# Minibinder substitutions against a Halomarina DUF7344 domain-containing protein

Target sequence: MGTDEVLATNSREATIDETLRVLADHERRYVCYYLHREGSMDVDTLARWVAATKAGSHPSADDLTATGVALRHVHLPTLADTGIVEYDREEGVARLAEDAPFVRELLAVTGVELE

Starting binder sequence: MTEEEEEEYKKFKEKVIKILLKVLKEAEENGESGTIIKRILRLLIDLSEDPDAREFFRKKLKKYQ

Structure prediction before any mutation:
Amino acid sequence: MGTDEVLATNSREATIDETLRVLADHERRYVCYYLHREGSMDVDTLARWVAATKAGSHPSADDLTATGVALRHVHLPTLADTGIVEYDREEGVARLAEDAPFVRELLAVTGVELE
Amino acid sequence: MTEEEEEEYKKFKEKVIKILLKVLKEAEENGESGTIIKRILRLLIDLSEDPDAREFFRKKLKKYQ
């Protein structure tokens, strides 16, 4: 209960340096921003929103496809591996991890300015 | 890690610290709760590499305990 409880509390949380390196990528920041704002999102909708944000307007079909592939195969797995996001591949749904306090604090405190 | 990835990380970290300093200043000027100010200061302590900066933020944090 003691040591295991402490490790379980921190076991999925990346170090601050690891978190900043992961979030240095703009697409991963957009993902975290939208999941923080919306809670849970289906990945198809998330990809459309990220692609639109990157484009500043209507994304091309190629950009939307590329964004969706990057989210499913690179960004969401990376965010999940570092404990920032919970990603259900089977249901195609993602949410900010409940036990990611640094990321949640950062997003709560900085709001939209971090984008 | 490539040189470009390291540079992007450093630029992002600098941006985060600048935003937190701005938000801290605004929170203090607006009389925000000590809870919000402590949350900002803890983030700044965690992010600051300069020991003098960390000590400055730690001293400030103690005032809100």

All structures and effects described here are computed, and none has been confirmed by experiment.

## Phe12Ala and Ile19Asn

The starting binder serves as the baseline, and this mutant has alanine in place of Phe12 and asparagine in place of Ile19, both on helix 1. Phe12 rests against the target's Leu20, Leu23, Ala24, Arg29 and Leu114, and Ile19 against its Thr110, Glu113 and Leu114.

The predicted effect on binding is strongly negative. No reliable bound arrangement emerges. Both substitutions remove hydrophobic surface, a likely cause, though their shares cannot be separated.

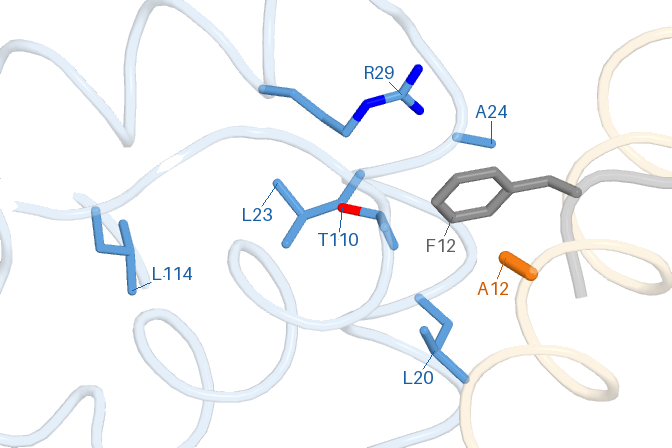
Alanine in place of Phe12 near the target's Leu20, Leu23, Ala24 and Leu114, with the old side chain gray, the new one orange and target residues blue. Only one of the repeated predictions is pictured each time, with dashes for its possible hydrogen bonds; a bond that most other predictions lack is treated as absent in the text.

## Leu20Phe

Phenylalanine goes in place of the binder's Leu20, a helix 1 residue that only grazes the target's Val109 and Thr110.

What this produces in the model is essentially unaltered binding. The ring settles against target Val109, as do binder Ile19 and Val23, while binder Lys15 loses its hydrogen bonds to the target backbone. Gains and losses may cancel, and the baseline stays.

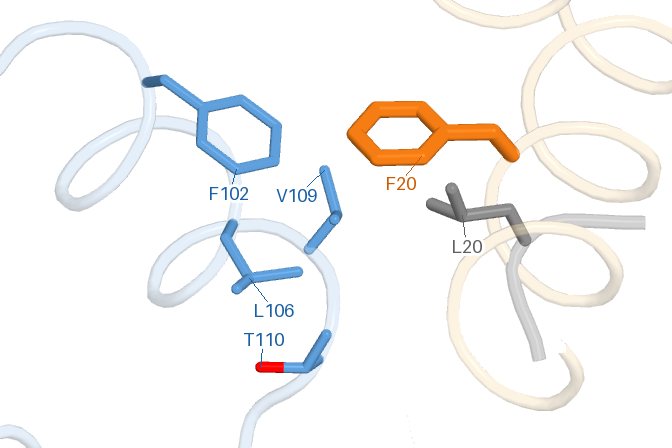
Phenylalanine in place of binder Leu20, with the target's Phe102, Leu106, Val109 and Thr110.

## Tyr9Asp

Aspartate goes in place of Tyr9 on helix 1. The tyrosine hydrogen-bonds to the target's Asp17 and lies against its Leu20 and Arg21.

Following this substitution, predicted binding is sharply reduced. The mutant cannot be placed on the target with confidence. Aspartate lacks the ring's reach and packing surface, and probably brings an unwelcome negative charge toward target Asp17.

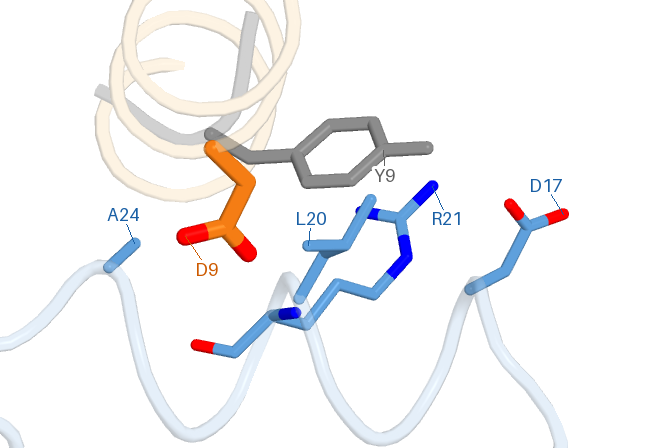
Aspartate in place of Tyr9, overlaid on the baseline pose, with the target's Asp17, Leu20, Arg21 and Ala24.

## Phe12Glu and Asp46Leu

This mutant has glutamate in place of Phe12 and leucine in place of Asp46. Phe12 occupies the target's leucine-rich patch, and Asp46, on helix 2, touches target Ile16.

The target is expected to be bound far worse than by the baseline. No dependable complex forms in the model. Burying a carboxylate among leucines is the likelier problem, although the pair does not isolate it.

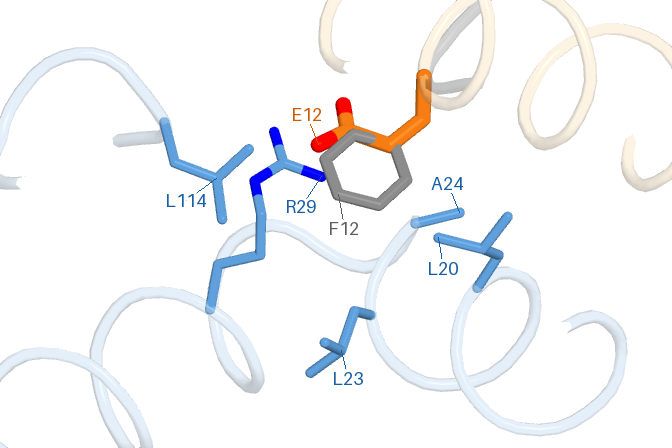
Glutamate in place of Phe12, overlaid on the baseline pose, with the target's Leu20, Leu23, Ala24, Arg29 and Leu114.

## Lys22Arg and Arg39Lys

Arginine goes in place of Lys22 and lysine in place of Arg39. The old residues form salt bridges with the target's Glu113 and Glu105, respectively.

Modelled binding under this exchange is preserved. Arg22 keeps its bridge, whereas Lys39 hardly reaches target Glu105, and binder Leu43 also loses touch with that residue. The Glu105 bridge therefore appears dispensable in this setting. Neither substitution is kept.

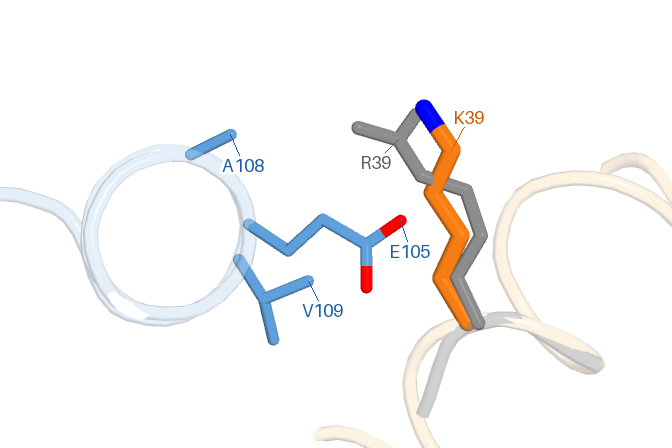
Lysine in place of Arg39, with the target's Glu105, Ala108 and Val109.

## Lys15Arg and Val16Thr

Helix 1 receives arginine in place of Lys15 and threonine in place of Val16. Lys15 hydrogen-bonds to the backbone of target Leu114 and Glu115, close to the like-charged target Arg29. Val16 brushes the target's Leu106 and Leu114.

The computed effect on binding is neutral. Arg15 adds a backbone hydrogen bond at target Glu113 but remains near Arg29, and Thr16 sits more snugly against both leucines. The extra contacts bring no evident benefit, so the baseline stands.

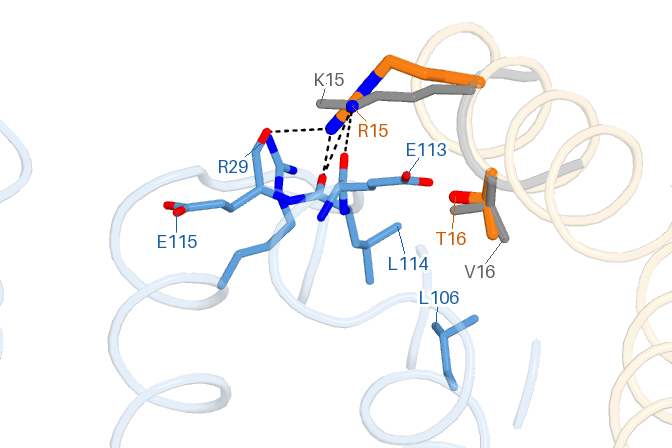
Arginine in place of Lys15 and threonine in place of Val16, with the target's Arg29, Leu106, Glu113, Leu114 and Glu115.

## Ile40Phe and Leu47Glu

Helix 2 receives phenylalanine in place of Ile40 and glutamate in place of Leu47. Ile40 contacts the target's Val109, and Leu47 its Leu20 and Phe102.

What the pair is predicted to produce is weaker binding. The binder shifts, Phe40 meets target Phe102, Glu47 lands near target Asp17, and binder Arg39 loses its salt bridge. Trading hydrophobic contact for charge repulsion plausibly hurts, though the bulkier ring may contribute.

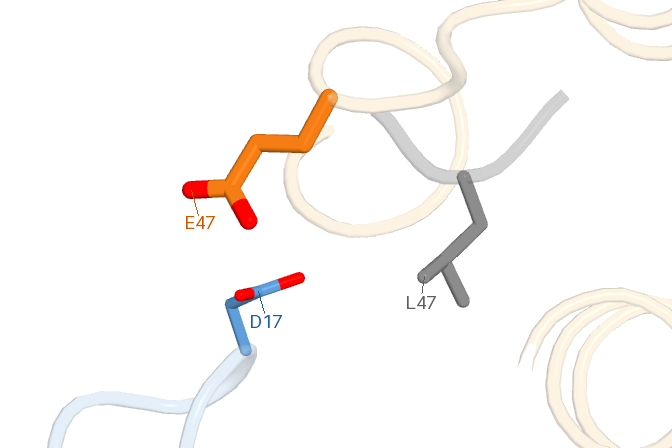
Glutamate in place of Leu47 near target Asp17, with the baseline binder overlaid on the mutant's pose.

## Glu6His and Glu8Lys

This mutant has histidine in place of Glu6 and lysine in place of Glu8, early in helix 1. Glu6 forms a salt bridge with target Arg21, while Glu8 skims target Ala24.

Following these substitutions, predicted binding is about the same. His6 finds no lasting partner, and Lys8 still only skims Ala24. Either the Arg21 bridge matters little or the lysine offsets its loss. Neither is retained.

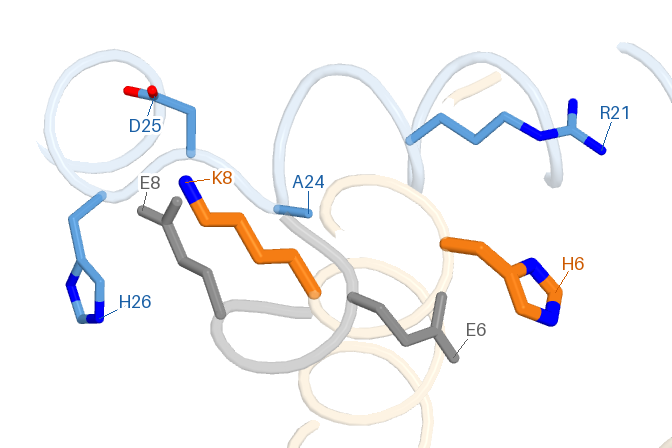
Lysine in place of Glu8 and histidine in place of Glu6, with the target's Arg21, Ala24, Asp25 and His26.

## Glu8Arg

The only substitution is arginine in place of Glu8, which makes marginal contact with target Ala24.

The target is expected to be bound better than by the baseline. Arg8 now packs against Ala24, which neither glutamate nor lysine achieves. Its broad guanidinium group may cover this edge more fully, and positive charge may suit the neighboring target Asp25. This mutant becomes the baseline.

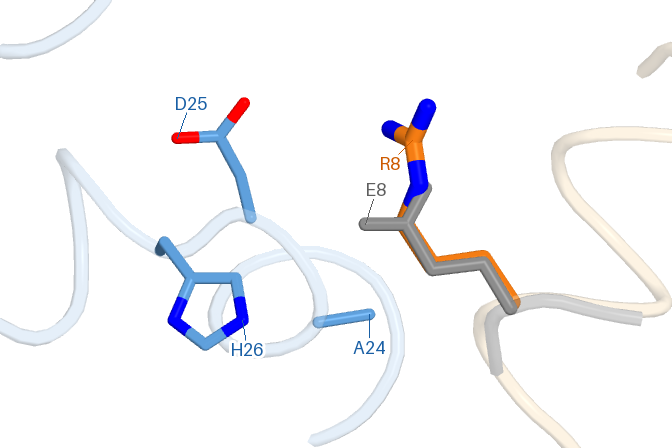
Arginine in place of Glu8, with the target's Ala24, Asp25 and His26.

## Glu6Leu and Phe12Ala

Leucine goes in place of Glu6, the partner of target Arg21, and alanine in place of Phe12, which covers target Leu20, Leu23 and Leu114.

Predicted binding under this pair is severely impaired. The model settles on no trustworthy pose. Alanine at binder position 12 has now accompanied this result with different partners, which points toward the missing ring.

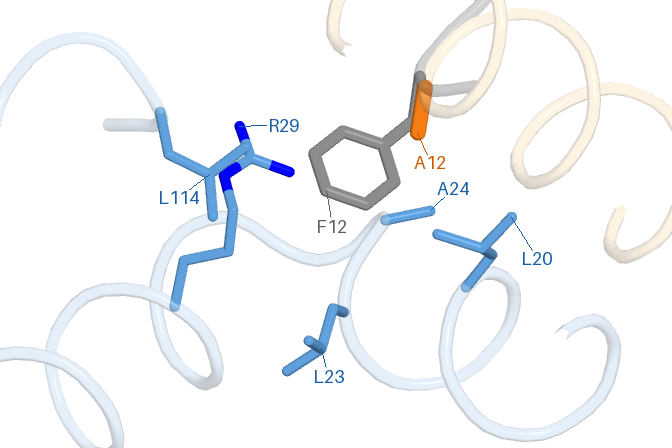
Alanine in place of Phe12, overlaid on the baseline pose, with the target's Leu20, Leu23, Ala24, Arg29 and Leu114.

## Phe12Ile and Ile19Tyr

This mutant has isoleucine in place of Phe12 and tyrosine in place of Ile19. The old residues both touch target Leu114, with Phe12 extending to its Leu23 and Ile19 to its Thr110.

The modelled effect on binding is strongly negative. The binder's placement is too uncertain to read contacts from. Isoleucine, though hydrophobic, may not fill the space of a flat ring, and tyrosine may also be too large for its site.

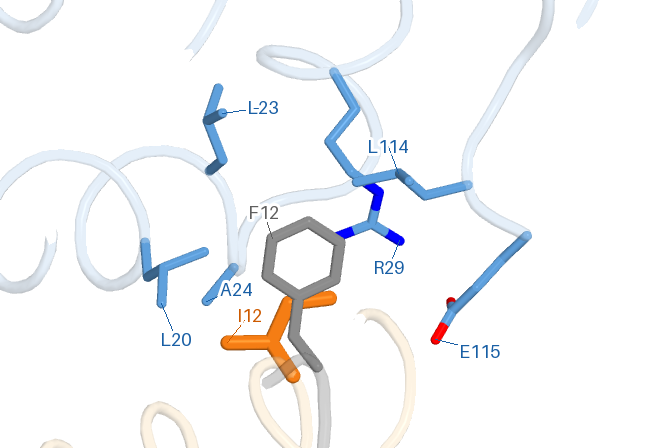
Isoleucine in place of Phe12, with the target's Leu20, Leu23, Ala24, Arg29, Leu114 and Glu115.

## Glu6Gln and Ile19Arg

Glutamine goes in place of Glu6, which pairs with target Arg21, and arginine in place of Ile19, which lies on target Thr110, Glu113 and Leu114.

What this yields in the prediction is weaker binding. Gln6 scarcely meets Arg21. Arg19 hydrogen-bonds to the Thr110 backbone and bridges to Glu113, but leaves Leu114. Binder Lys22 loses its own Glu113 bridge, and binder Lys15 its bond to Leu114. The new polar contacts seem to displace existing ones rather than add to them.

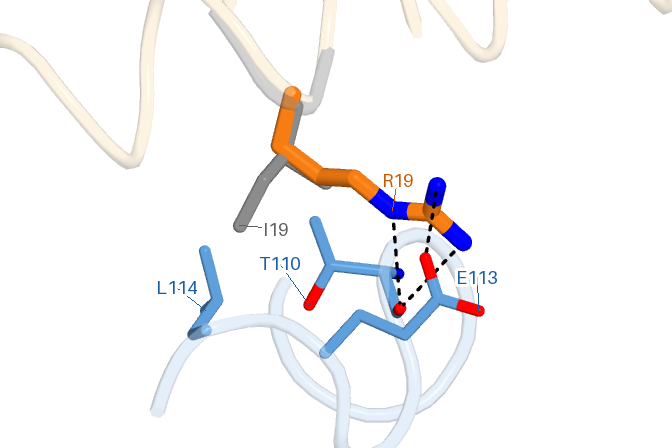
Arginine in place of Ile19, with the target's Thr110, Glu113 and Leu114 and the baseline binder overlaid on the mutant's pose.

## Glu6Tyr and Val16Leu

This mutant has tyrosine in place of Glu6 and leucine in place of Val16. Glu6 bridges to target Arg21, and Val16 lightly touches target Leu20, Leu106 and Leu114.

Following these substitutions, computed binding is reduced. Tyr6 has no stable contact, and Leu16 presses on Leu106. Binder Arg8 leaves target Ala24, and binder Lys15 loses its bond to Leu114. The larger leucine may nudge helix 1 out of place, but the tyrosine cannot be excluded.

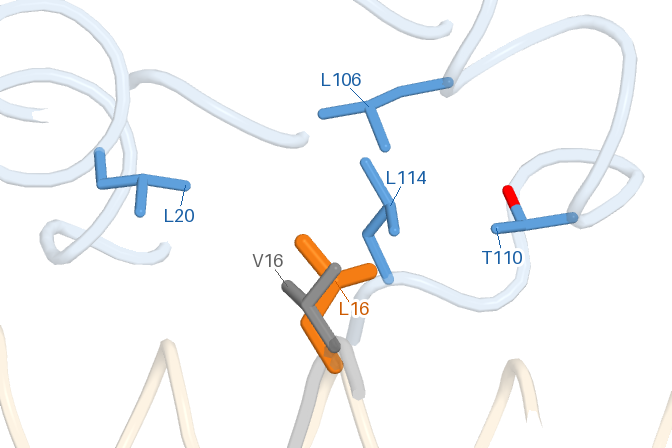
Leucine in place of Val16, with the target's Leu20, Leu106, Thr110 and Leu114.

## Glu5Asp and Asp46Leu

Aspartate goes in place of Glu5, which has no consistent target contact, and leucine in place of Asp46, which lies against target Ile16.

The target is predicted to be bound better than by the baseline. Asp5 stays clear of the target, and Leu46 packs on Ile16. Binder Arg8 gains a salt bridge to target Asp25, while binder Leu47 leaves target Leu20. Matching a hydrophobic side chain to isoleucine is the plausible explanation, though it is not tested alone. Both substitutions enter the baseline.

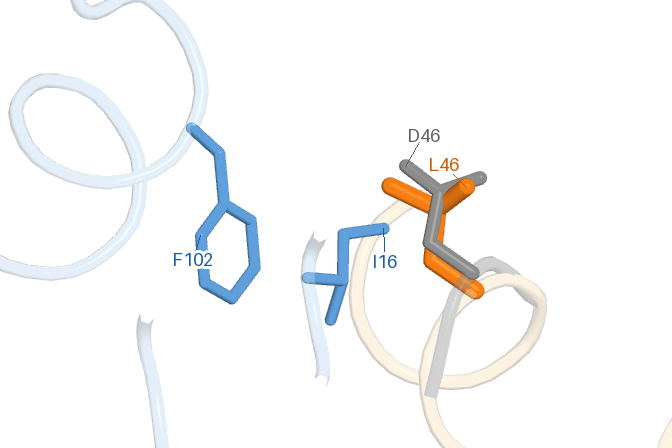
Leucine in place of Asp46, with the target's Ile16 and Phe102.

## Glu6Asn and Glu55Ala

Asparagine goes in place of Glu6, the partner of target Arg21, and alanine in place of Glu55, a helix 3 residue without regular target contact.

Binding under this pair is modelled as preserved. Asn6 hydrogen-bonds to Arg21, apparently an adequate stand-in for the salt bridge, and Ala55 remains uninvolved. The baseline is unchanged.

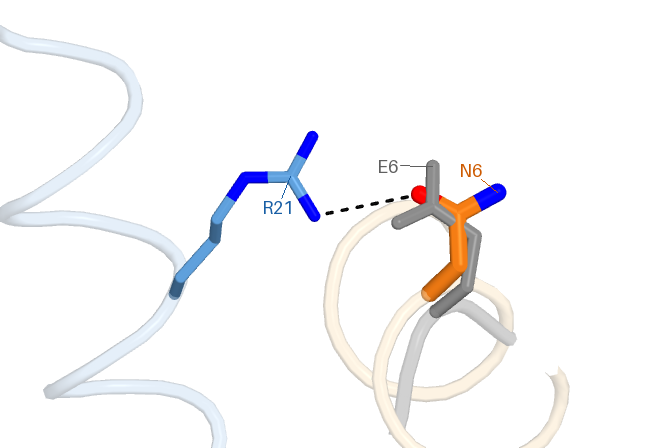
Asparagine in place of Glu6, with the target's Arg21.

## Glu6Asn and Val16Thr

Asparagine in place of Glu6 now comes with threonine in place of Val16. Glu6 pairs with target Arg21, and Val16 grazes target Leu106 and Leu114.

The predicted effect on binding is strongly negative. No credible complex is obtained. Each substitution has appeared in a neutral mutant, so the known contacts do not explain this. The combination or the changed baseline may be responsible.

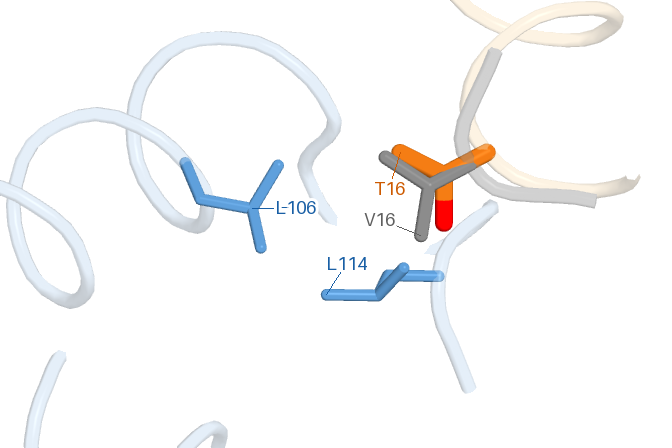
Threonine in place of Val16, overlaid on the baseline pose, with the target's Leu106 and Leu114.

## Lys15Arg and Val23Lys

Helix 1 receives arginine in place of Lys15 and lysine in place of Val23. In this baseline, Lys15 bonds to the backbone of target Glu115 near target Arg29, and Val23 only just reaches target Val109 and Glu113.

What the pair is expected to produce is tighter binding. Arg15 hydrogen-bonds to the target backbone at Glu113, Leu114 and Glu115. Lys23 lies across target Val109 and Thr110 and bridges to Glu113. Binder Glu26 no longer sits near that like charge, although Arg8 loses its bridge and Ile19 leaves target Leu114.

Lysine's nonpolar stem and charged tip seem well matched to this surface. Arg15 made the same bonds in an earlier neutral mutant, which hints at Lys23 without isolating it. Both are carried forward.

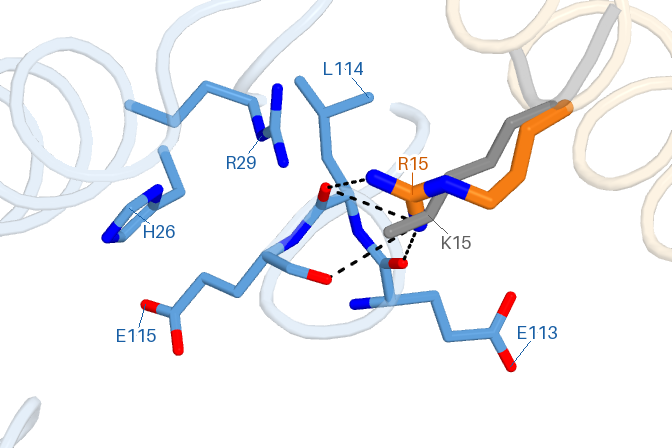
Arginine in place of Lys15, with the target's His26, Arg29, Glu113, Leu114 and Glu115.

## Glu6Asn and Lys22Arg

This mutant has asparagine in place of Glu6 and arginine in place of Lys22, residues that form salt bridges with target Arg21 and Glu113, respectively.

Following these substitutions, predicted binding is essentially unaltered. Asn6 hydrogen-bonds to Arg21 and Arg22 keeps the Glu113 bridge. Holding on to both partners probably accounts for this, and the baseline stays.

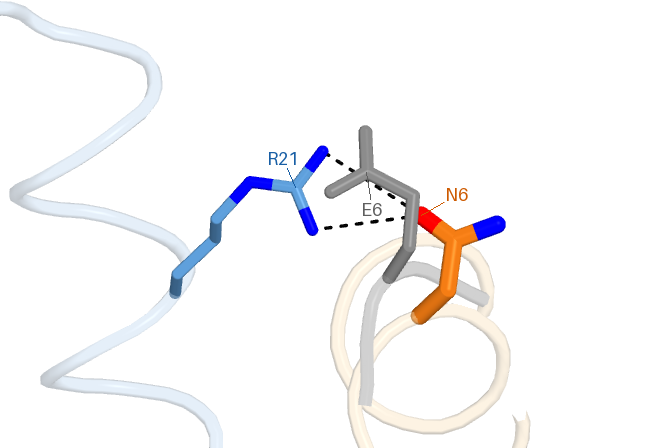
Asparagine in place of Glu6, beside target Arg21.

## Leu43Gln

Glutamine goes in place of Leu43 on helix 2, where the leucine nestles against the target's Phe102, Glu105 and Val109.

The target is expected to be bound far worse than by the baseline. Gln43 still touches Phe102 and Glu105, and exchanges Val109 for target Leu106. Its amide probably pays to shed water without finding a hydrogen-bond partner in this largely nonpolar site. The substitution is dropped.

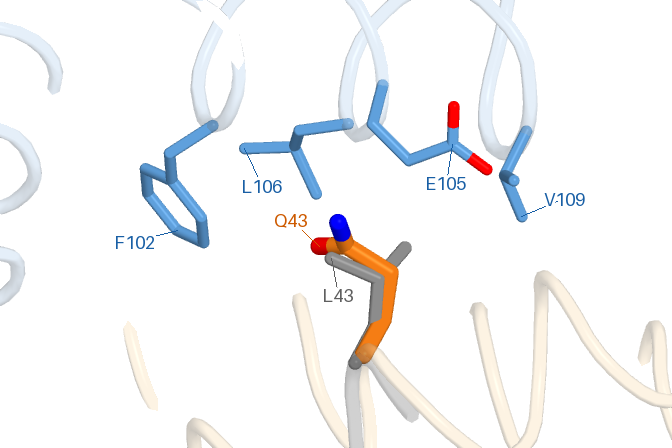
Glutamine in place of Leu43, with the target's Phe102, Glu105, Leu106 and Val109.

## The final design and the target's preferences

The best design carries Asp5, Arg8, Arg15, Lys23 and Leu46. It is predicted to bind far better than the starting binder, with a confidently modelled interface.

Final binder sequence: MTEEDEERYKKFKERVIKILLKKLKEAEENGESGTIIKRILRLLILLSEDPDAREFFRKKLKKYQ

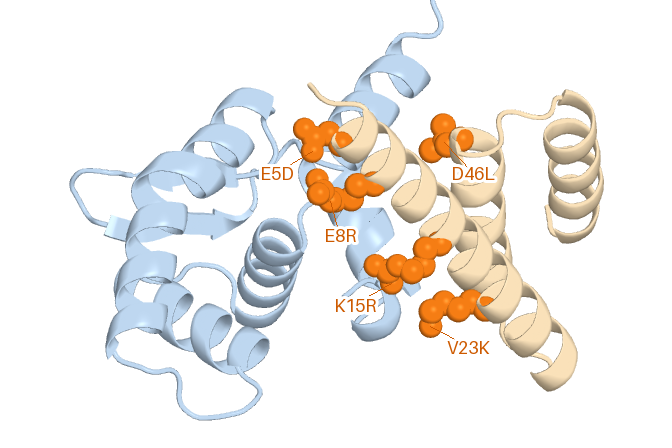
The whole final complex, with the target pale blue, the binder pale orange and side chains that differ from the start as orange spheres.

The predictions favor a hydrophobic center spanning binder helices 1 and 2. Tyr9 supplies a ring for target Leu20 and Arg21 and a hydrogen bond to Asp17, and Leu43 supplies nonpolar packing against target Phe102 and Val109. Replacing either alone with the polar residue tested is very costly in the model. Paired substitutions also support phenylalanine at binder position 12 for the leucine-rich patch, isoleucine at 19, and leucines at 46 and 47 facing target Ile16 and Phe102.

Around that center, the predictions favor long, positive binder side chains: Arg8 over target Ala24, Arg15 along the target's C-terminal backbone, and Lys23 with either lysine or arginine at 22 beside target Glu113. Binder position 6 usually accepts asparagine as well as glutamate opposite target Arg21, while valine remains the safest choice at 16. The changes to avoid are shrinking the aromatic anchors, putting polar groups into the hydrophobic center, and bringing acidic side chains toward target Asp17.